# A helical minibinder against a bacterial Crp/Fnr family regulator

The binder covered a mixed surface on its target, a bacterial Crp/Fnr family transcriptional regulator. A helix near the start of the target chain lay beside several strands and their loops, presenting hydrophobic side chains among hydroxyl groups, acidic groups and exposed backbone.

Target sequence: MNSYAILIESSAFLKSLRAEEIDEYLKSGSFKTHVYKKNSIIHFDGEICDKLEVILSGKVVIERIDHSGNLLTIGHFNSDDILGGNLLFSKNPYFPMTITAAIPCVILEVKKEVLFDLLCNNKQFLQTYLEYISEHTLFLGTKIKNYMSKTIRERIINYLIYECNRQNSTTVKLDVSKKFLAEKIGVQRTSLSRELRKMKDEGLILFDTNSISVLKTDVLN

Starting binder sequence: NNSGDDEEDDRENYRRIKDELVAAYMDPDTSEEDFERILDTAITPDVREKATLFLEFLREEGI

The two are predicted to dock like this:
């Protein structure tokens, strides 16, 4: 088994390709490998996406850089993941965030035109690519739906439903600080306090330092 | 030991070994004994064979 066969083992996209094809693409420059050192930038925010990138090994993080130059890590990709699949054929194919190597990475680069030719001429490869794009879109849509459907009030209500059932009571005894509760439901402490006050003023709940009482049961639906 | 759980364990083991081989390859102080130590963490002969081929691939690319 020659060394190029490991590219087949490293990515689901490459499973449908013969080792001879992969070798020919590497020799012609249609496929290229690139090694990134730890903490090196792979793509800057705003960079054009003009190739598909397959992570053969390593971990890549998605970062936003604020005006002060501080890095904020938003997500990550590992071996067998691809970069640029959702951008490459867009009319606006620009990386929306900085992409950085969290550990040393080996990345296989596939030129856009080579990828398009593969999609046109290899039915199994096309199916693999369509499955990847479809699953990525579904995953992102699900995350957006969950985030968009859970306002601060809805997160408080979900917590109250859980605790009312667990404690078998419409008065929830609090074992945790307001700070910890805010962190647990994914909101800022000031936002939690503001929303609890609004719910109290609306007659939905009462609360003190140790408990929250649900006054209207339709809050729990 | 050819259950679906074993295949997932093999894939995760292989992924971890690849990451270690790349890090070791990029460190100029790494010895051949260090590479053998990493390869010895393969949980099956198949994983070891794949990892050995991956190291050979790294050497052929000439970092």
């Amino acid at each position: 088994m020659n060394s190029y066969a490991i590219l087949i083992e490293s990515s689901a996209f490459l499973k449908s390709l013969r080792a001879e094809e992969i070798d020919e693409y590497l020799k012609s420059g249609s496929f290229k490998t690139h090694v990134y050192k730890k903490n090196s930038i792979i793509h800057f925010d705003g960079e054009i996406c003009d190739k598909l990138e397959v992570i053969l090994s390593g971990k890549v993080v998605i970062e936003r850089i604020d005006h002060s130059g501080n890095l904020l890590t938003i997500g990550h990709f590992n071996s067998d993941d691809i970069l640029g699949g959702n951008l490459l054929f867009s009319k606006n194919p620009y990386f929306p965030m900085t992409i950085t190597a969290a550990i040393p990475c080996v990345i296989l680069e596939v030129k856009k035109e080579v990828l398009f030719d593969l999609l046109c001429n290899n039915k199994q490869f096309l199916q693999t690519y369509l499955e990847y794009i479809s699953e990525h879109t579904l995953f992102l849509g699900t995350k957006i739906k969950n985030y968009m459907s859970k306002t601060i009030r809805e997160r408080i209500i979900n917590y109250l439903i859980y605790e009312c059932n667990r404690q078998n009571s419409t008065t929830v005894k609090l074992d945790v600080s307001k700070k910890f509760l805010a962190e647990k439901i994914g909101v800022q402490r000031t936002s939690l306090s503001r929303e609890l006050r609004k719910m109290k003023d609306e007659g939905l709940i009462l609360f003190d330092t140790n408990s929250i009482s649900v006054l209207k049961t339709d809050v729990l639906n | 030991n050819n259950s679906g759980d074993d295949e997932e364990d093999d894939r995760e083991n292989y992924r971890r070994i690849k990451d270690e081989l790349v890090a070791a390859y990029m460190d100029p102080d790494t010895s051949e004994e260090d590479f053998e130590r990493i390869l010895d963490t393969a949980i099956t002969p198949d994983v070891r064979e794949k990892a050995t081929l991956f190291l050979e691939f790294l050497r052929e690319e000439g970092i």

The binder had 63 residues. Its helix 1 lay across the strands and loops around target L56, G58 and P104, while its helix 3 met target I6 and E9 and extended to T33. All structures and outcomes here were computed, and none came from an experiment.

Each mutant was built on the working design, the best binder up to that point, and compared with it. Mutations always refer to the binder.

## Helix 1 and the target's loops

Against the starting design, K18->Y + D19->S was predicted to give a far poorer binder. Binder K18 had hydrogen-bonded to the target's L56 backbone and to S79, while binder D19 had bonded to the target's G58 backbone and rested against I103. The mutant could not be placed reliably. Tyrosine and serine differ from the originals in reach and charge, so either may have broken these bonds.

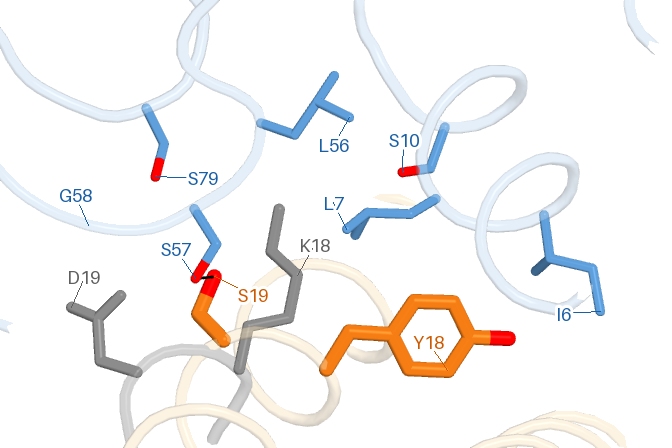
K18->Y + D19->S, with old side chains in gray, new ones in orange, and target residues including L56, G58 and S79 in blue. Each close-up shows one of several predicted models, with close polar atoms joined by dashes; the description keeps to bonds found in a majority of the models.

For binding to the target, A23->I + M26->L was computed to be favorable. Binder A23 had only grazed target P104, whereas I23 packed against it. Binder M26 had touched target V35, K37 and P104; L26 kept only P104 in this model, and binder V22 lost its contact with that proline. Better hydrophobic cover from isoleucine may have outweighed the losses, though neither mutation was tested alone. Both entered the working design.

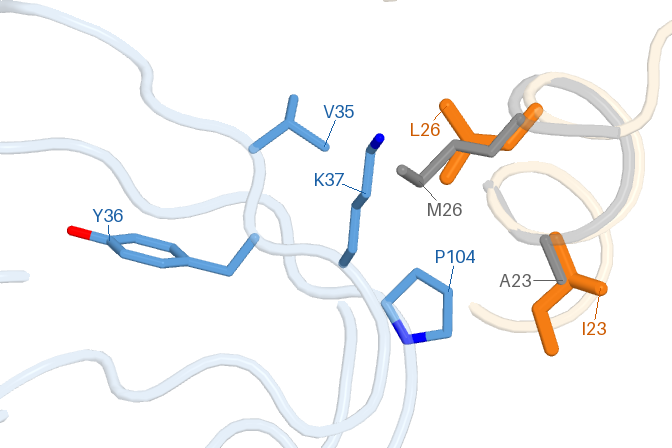
A23->I + M26->L beside target V35, Y36, K37 and P104.

R15->Y + D19->Y appeared strongly detrimental to predicted binding. Binder R15 had leaned on target S79, one helical turn from D19 and its bond to the target's G58 backbone. No dependable arrangement emerged for the mutant. Two aromatic rings may have been too bulky for these loops, and the pair was left behind.

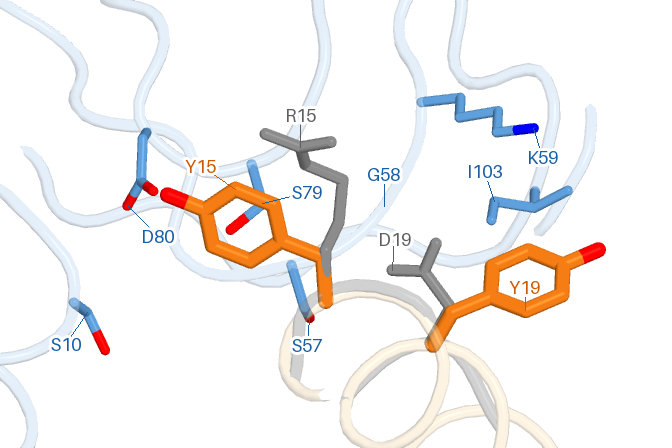
R15->Y + D19->Y laid onto the earlier design's pose, near target G58, S79 and I103.

## Helix 3 and the target's first helix

Compared with the working design, T41->S + L53->A + E61->Q was predicted to make a better binder. Position 41, on binder helix 2, had no lasting target contact before or after. Binder L53 had packed against target M1 and I6, while A53 merely brushed N2 and I6. Binder E61 had scarcely reached target Y4 and T33, but Q61 packed against T33 and hydrogen-bonded to it. Nearby, binder F57 exchanged contact with target Y4 for S3.

The glutamine's bond, or room freed by the alanine, could have helped helix 3 settle, but their effects could not be separated. All three mutations were carried forward.

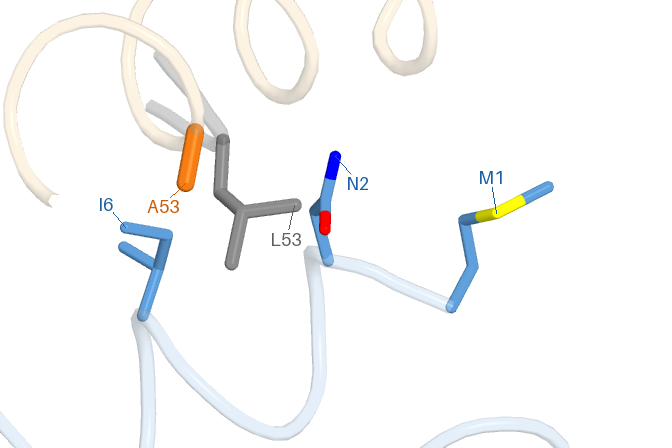
L53->A beside target M1, N2 and I6.

At this interface, F54->L + Q61->R was computed to be highly unfavorable. Binder F54 had spanned target I6 and S57, touching both helix and strand, and Q61 had bonded to target T33. The mutant's position was uncertain. Leucine may have underfilled the space left by the ring, or arginine may have fitted poorly beside the threonine. Neither was kept.

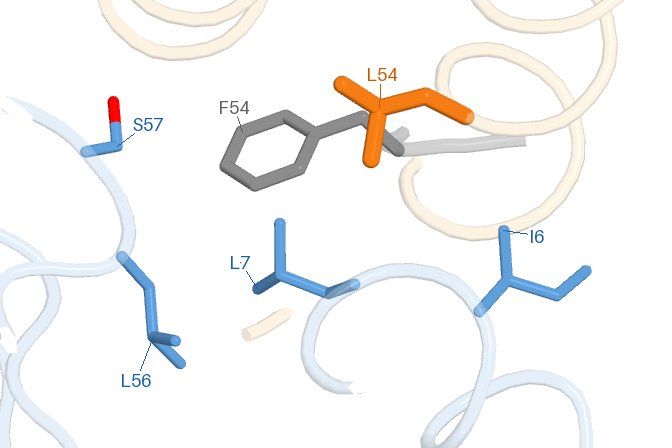
F54->L among target I6, L7, L56 and S57.

## The target backbone from L56 to G58

D19->Y + L26->W appeared very harmful to modelled binding. In the working design, binder L26 now touched target V35 as well as P104, and D19 still met target G58 and I103. The prediction gave no trustworthy complex. Both replacements were much larger than the originals, making crowding plausible at either site.

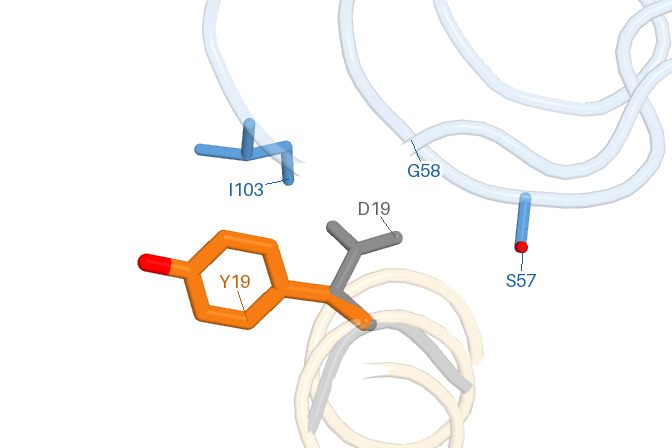
D19->Y superimposed on the earlier design's pose, with target S57, G58 and I103.

D19->V alone was predicted to leave the binder far poorer than the working design. The aspartate had both packed against target I103 and bonded to the G58 backbone, and without it no clear binding mode was found. Valine can offer hydrophobic contact, but its side chain cannot accept a hydrogen bond. This single mutation therefore suggested that packing was not enough at binder position 19.

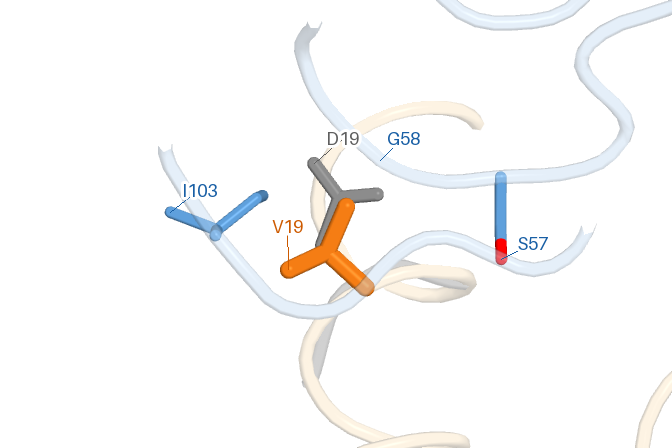
D19->V laid onto the earlier design's pose beside target S57, G58 and I103.

Toward the target, N2->S + D19->N + Q61->E was predicted to be strongly unfavorable. Binder N2 lay in a loop without persistent target contact, whereas D19 and Q61 had bonded to target G58 and T33, respectively. The new contacts could not be established. Asparagine has nearly the shape of aspartate, so charge or hydrogen-bonding pattern may have mattered at position 19. However, the mutant also undid the earlier change at position 61.

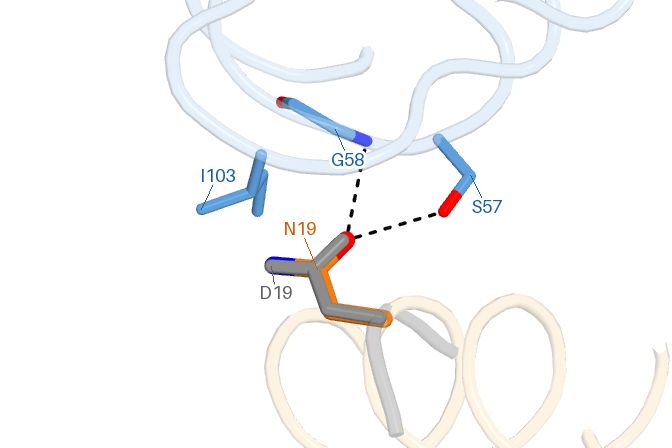
D19->N next to target S57, G58 and I103.

In the calculations, K18->M + I23->L appeared severely detrimental to binding. Binder K18 had bonded to target L56 and S79, and I23 had covered target P104; the mutant found no convincing placement. Methionine is long and flexible like lysine but lacks the amino group that donates those bonds. That loss was a reasonable explanation, although leucine's different branching could also have contributed.

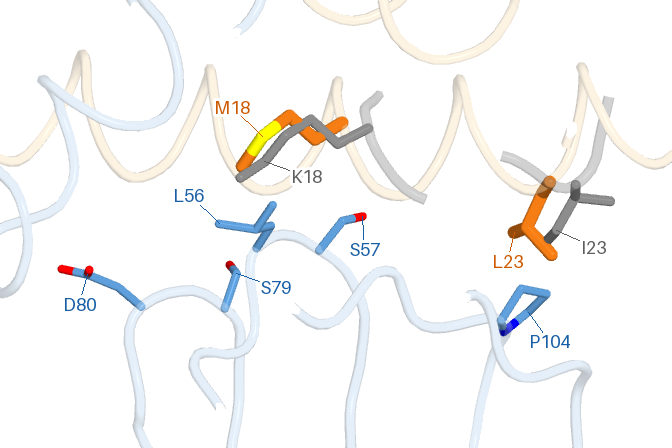
K18->M + I23->L with target L56, S79 and P104.

## From target E9 across to the strands

Relative to the working design, Y14->F + K18->R + K50->Y was expected to yield a much poorer binder. Binder Y14 had packed against target E9 and hydrogen-bonded to it, K50 had formed a salt bridge with the same glutamate, and K18 had reached target L56 and S79. The mutant complex was too uncertain to interpret. Removing a hydroxyl and a positive charge probably deprived target E9 of partners, while arginine's broad tip may have suited the backbone site poorly.

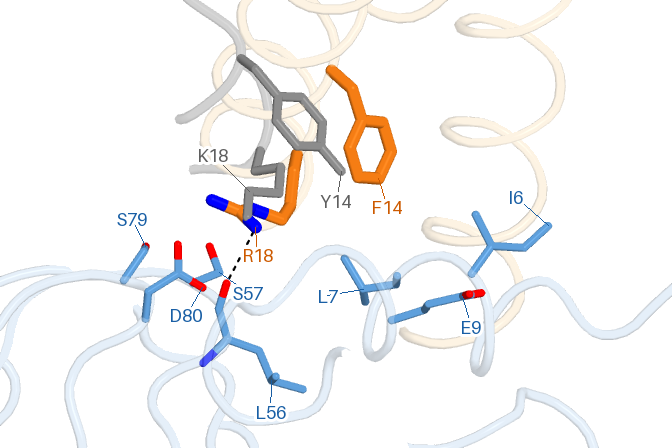
Y14->F and K18->R near target E9, L56 and S79.

The computed effect of Y14->R + D19->S + F54->I on target binding was very unfavorable. The original binder residues had engaged three places on the target: Y14 at E9, D19 at G58 and I103, and F54 at I6 and S57. With all three altered and no reliable model of their replacements, the loss could not be assigned to any one.

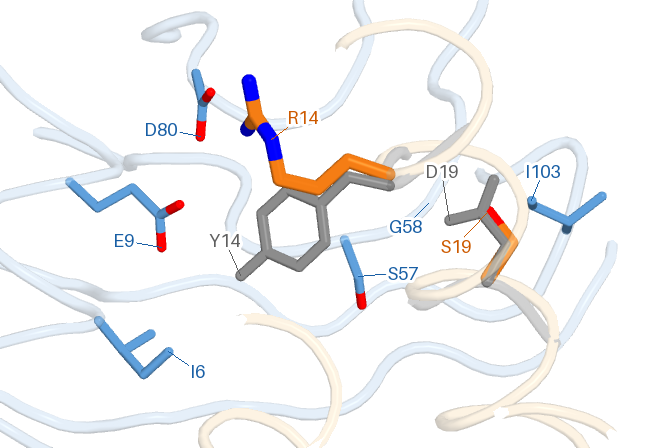
Y14->R and D19->S overlaid on the earlier design's pose, near target E9, G58 and I103.

V22->Y + E56->N appeared markedly detrimental to predicted binding. Binder V22 had sat against target V106, whereas binder E56 had made only glancing contact with target N2. The mutant could not be positioned with confidence. A tyrosine may have been too large for the space between helix 1 and the strand, though an effect from position 56 was not excluded.

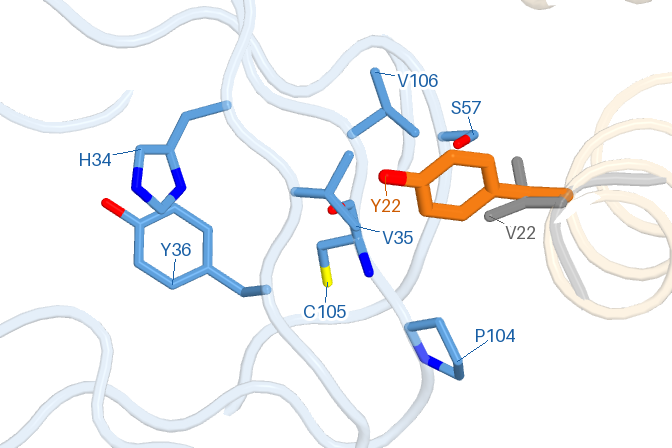
V22->Y laid onto the earlier design's pose among target V35, P104 and V106.

Against the working design, K18->R + I23->H + L26->I was predicted to produce a far weaker binder. Binder K18 had supplied its bonds to target L56 and S79, while I23 and L26 together had covered target P104 and V35. No well-defined complex resulted. Arginine retained the charge at position 18 but changed the geometry, histidine brought polarity to a hydrophobic patch, and isoleucine moved a branch closer to the helix. Any of these could have interfered.

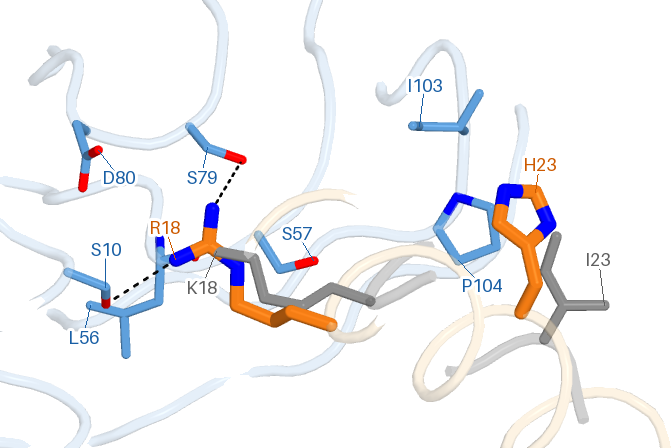
K18->R and I23->H beside target L56, S79 and P104.

For this target, Y14->L + K18->E was modelled as strongly unfavorable. Binder Y14 had hydrogen-bonded to target E9, and K18 to target L56 and S79; where the mutant would sit remained unresolved. Leucine has no hydroxyl, and glutamate put a negative charge in the neighborhood of target E9 and D80, so lost bonds and repulsion were both plausible. The working design stayed as it was.

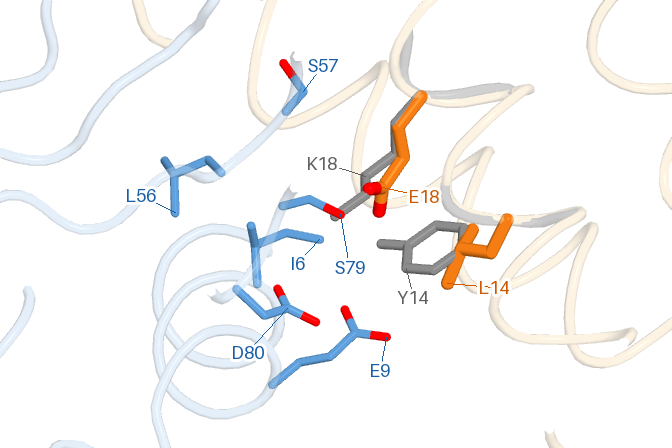
Y14->L + K18->E placed on the earlier design's pose, with target E9, L56, S79 and D80.

## Binder position 50 opposite target E9

K50->R appeared beneficial to predicted binding. Like the lysine before it, binder R50 on helix 3 formed a salt bridge with target E9. Binder K18 also gained a salt bridge to that glutamate, while binder E60 lost its hydrogen bond to target S3. Arginine's longer reach and broader charged group may have allowed a better arrangement of positive charges around the acid. The mutation joined the working design.

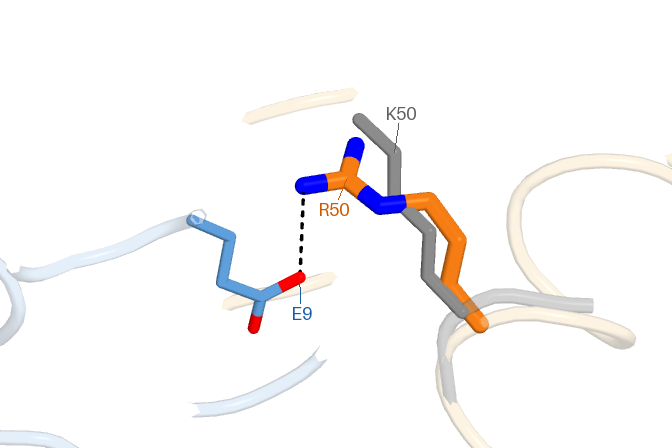
K50->R opposite target E9.

Against that updated design, R50->M was predicted to leave a far poorer binder. The salt bridge to target E9 disappeared, and M50 packed against target I6 instead. Binder Y14 also lost its bond and packing with target E9 and bonded to S10. At target S79, binder R15 went from hydrogen bonding to packing, and binder K18 gained a hydrogen bond. The new contacts apparently could not compensate for the disrupted network around the glutamate, and R50 was retained.

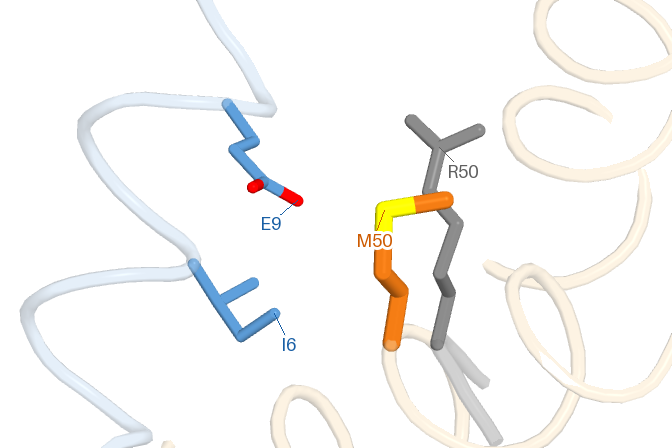
R50->M with target I6 and E9.

## The interface as a whole

The best design overall carried A23->I + M26->L + T41->S + K50->R + L53->A + E61->Q. It was predicted to bind far better than the start, with a confidently modelled interface.

Final binder sequence: NNSGDDEEDDRENYRRIKDELVIAYLDPDTSEEDFERILDSAITPDVRERATAFLEFLREQGI

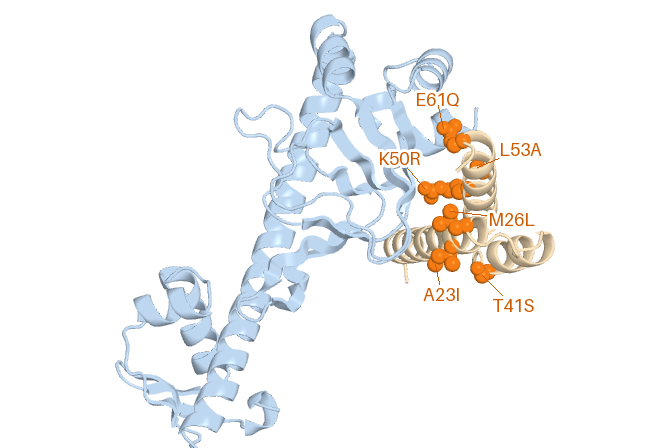
The whole final complex, with the target in pale blue, the binder in pale orange, and side chains that differ from the start as orange spheres.

The predictions favored a binder that surrounded target E9 with arginine at position 50, lysine at 18 and tyrosine at 14, and that engaged the target's L56 and G58 backbone through binder K18 and D19. Single mutations gave the clearest evidence: arginine outperformed lysine at 50 and far outperformed methionine, and aspartate far outperformed valine at 19. Every mutant altering binder Y14 or K18 also fared badly, but always with other mutations present.

Around these polar contacts, the favored binder used hydrophobic side chains of fitting size. On helix 1, V22 met target V106, I23 met target P104, and L26 met target V35 and P104. On helix 3, F54 and the untested F57 covered the region around target I6, and a small alanine sufficed at 53. Binder Q61 belonged to a favorable combination, although its bond to target T33 was not among the final contacts.

The predictions argued against removing the charge at binder positions 19 and 50 and, more tentatively, against replacing K18, losing the rings at 14 and 54, or placing bulky aromatics at 15, 19, 22 and 26.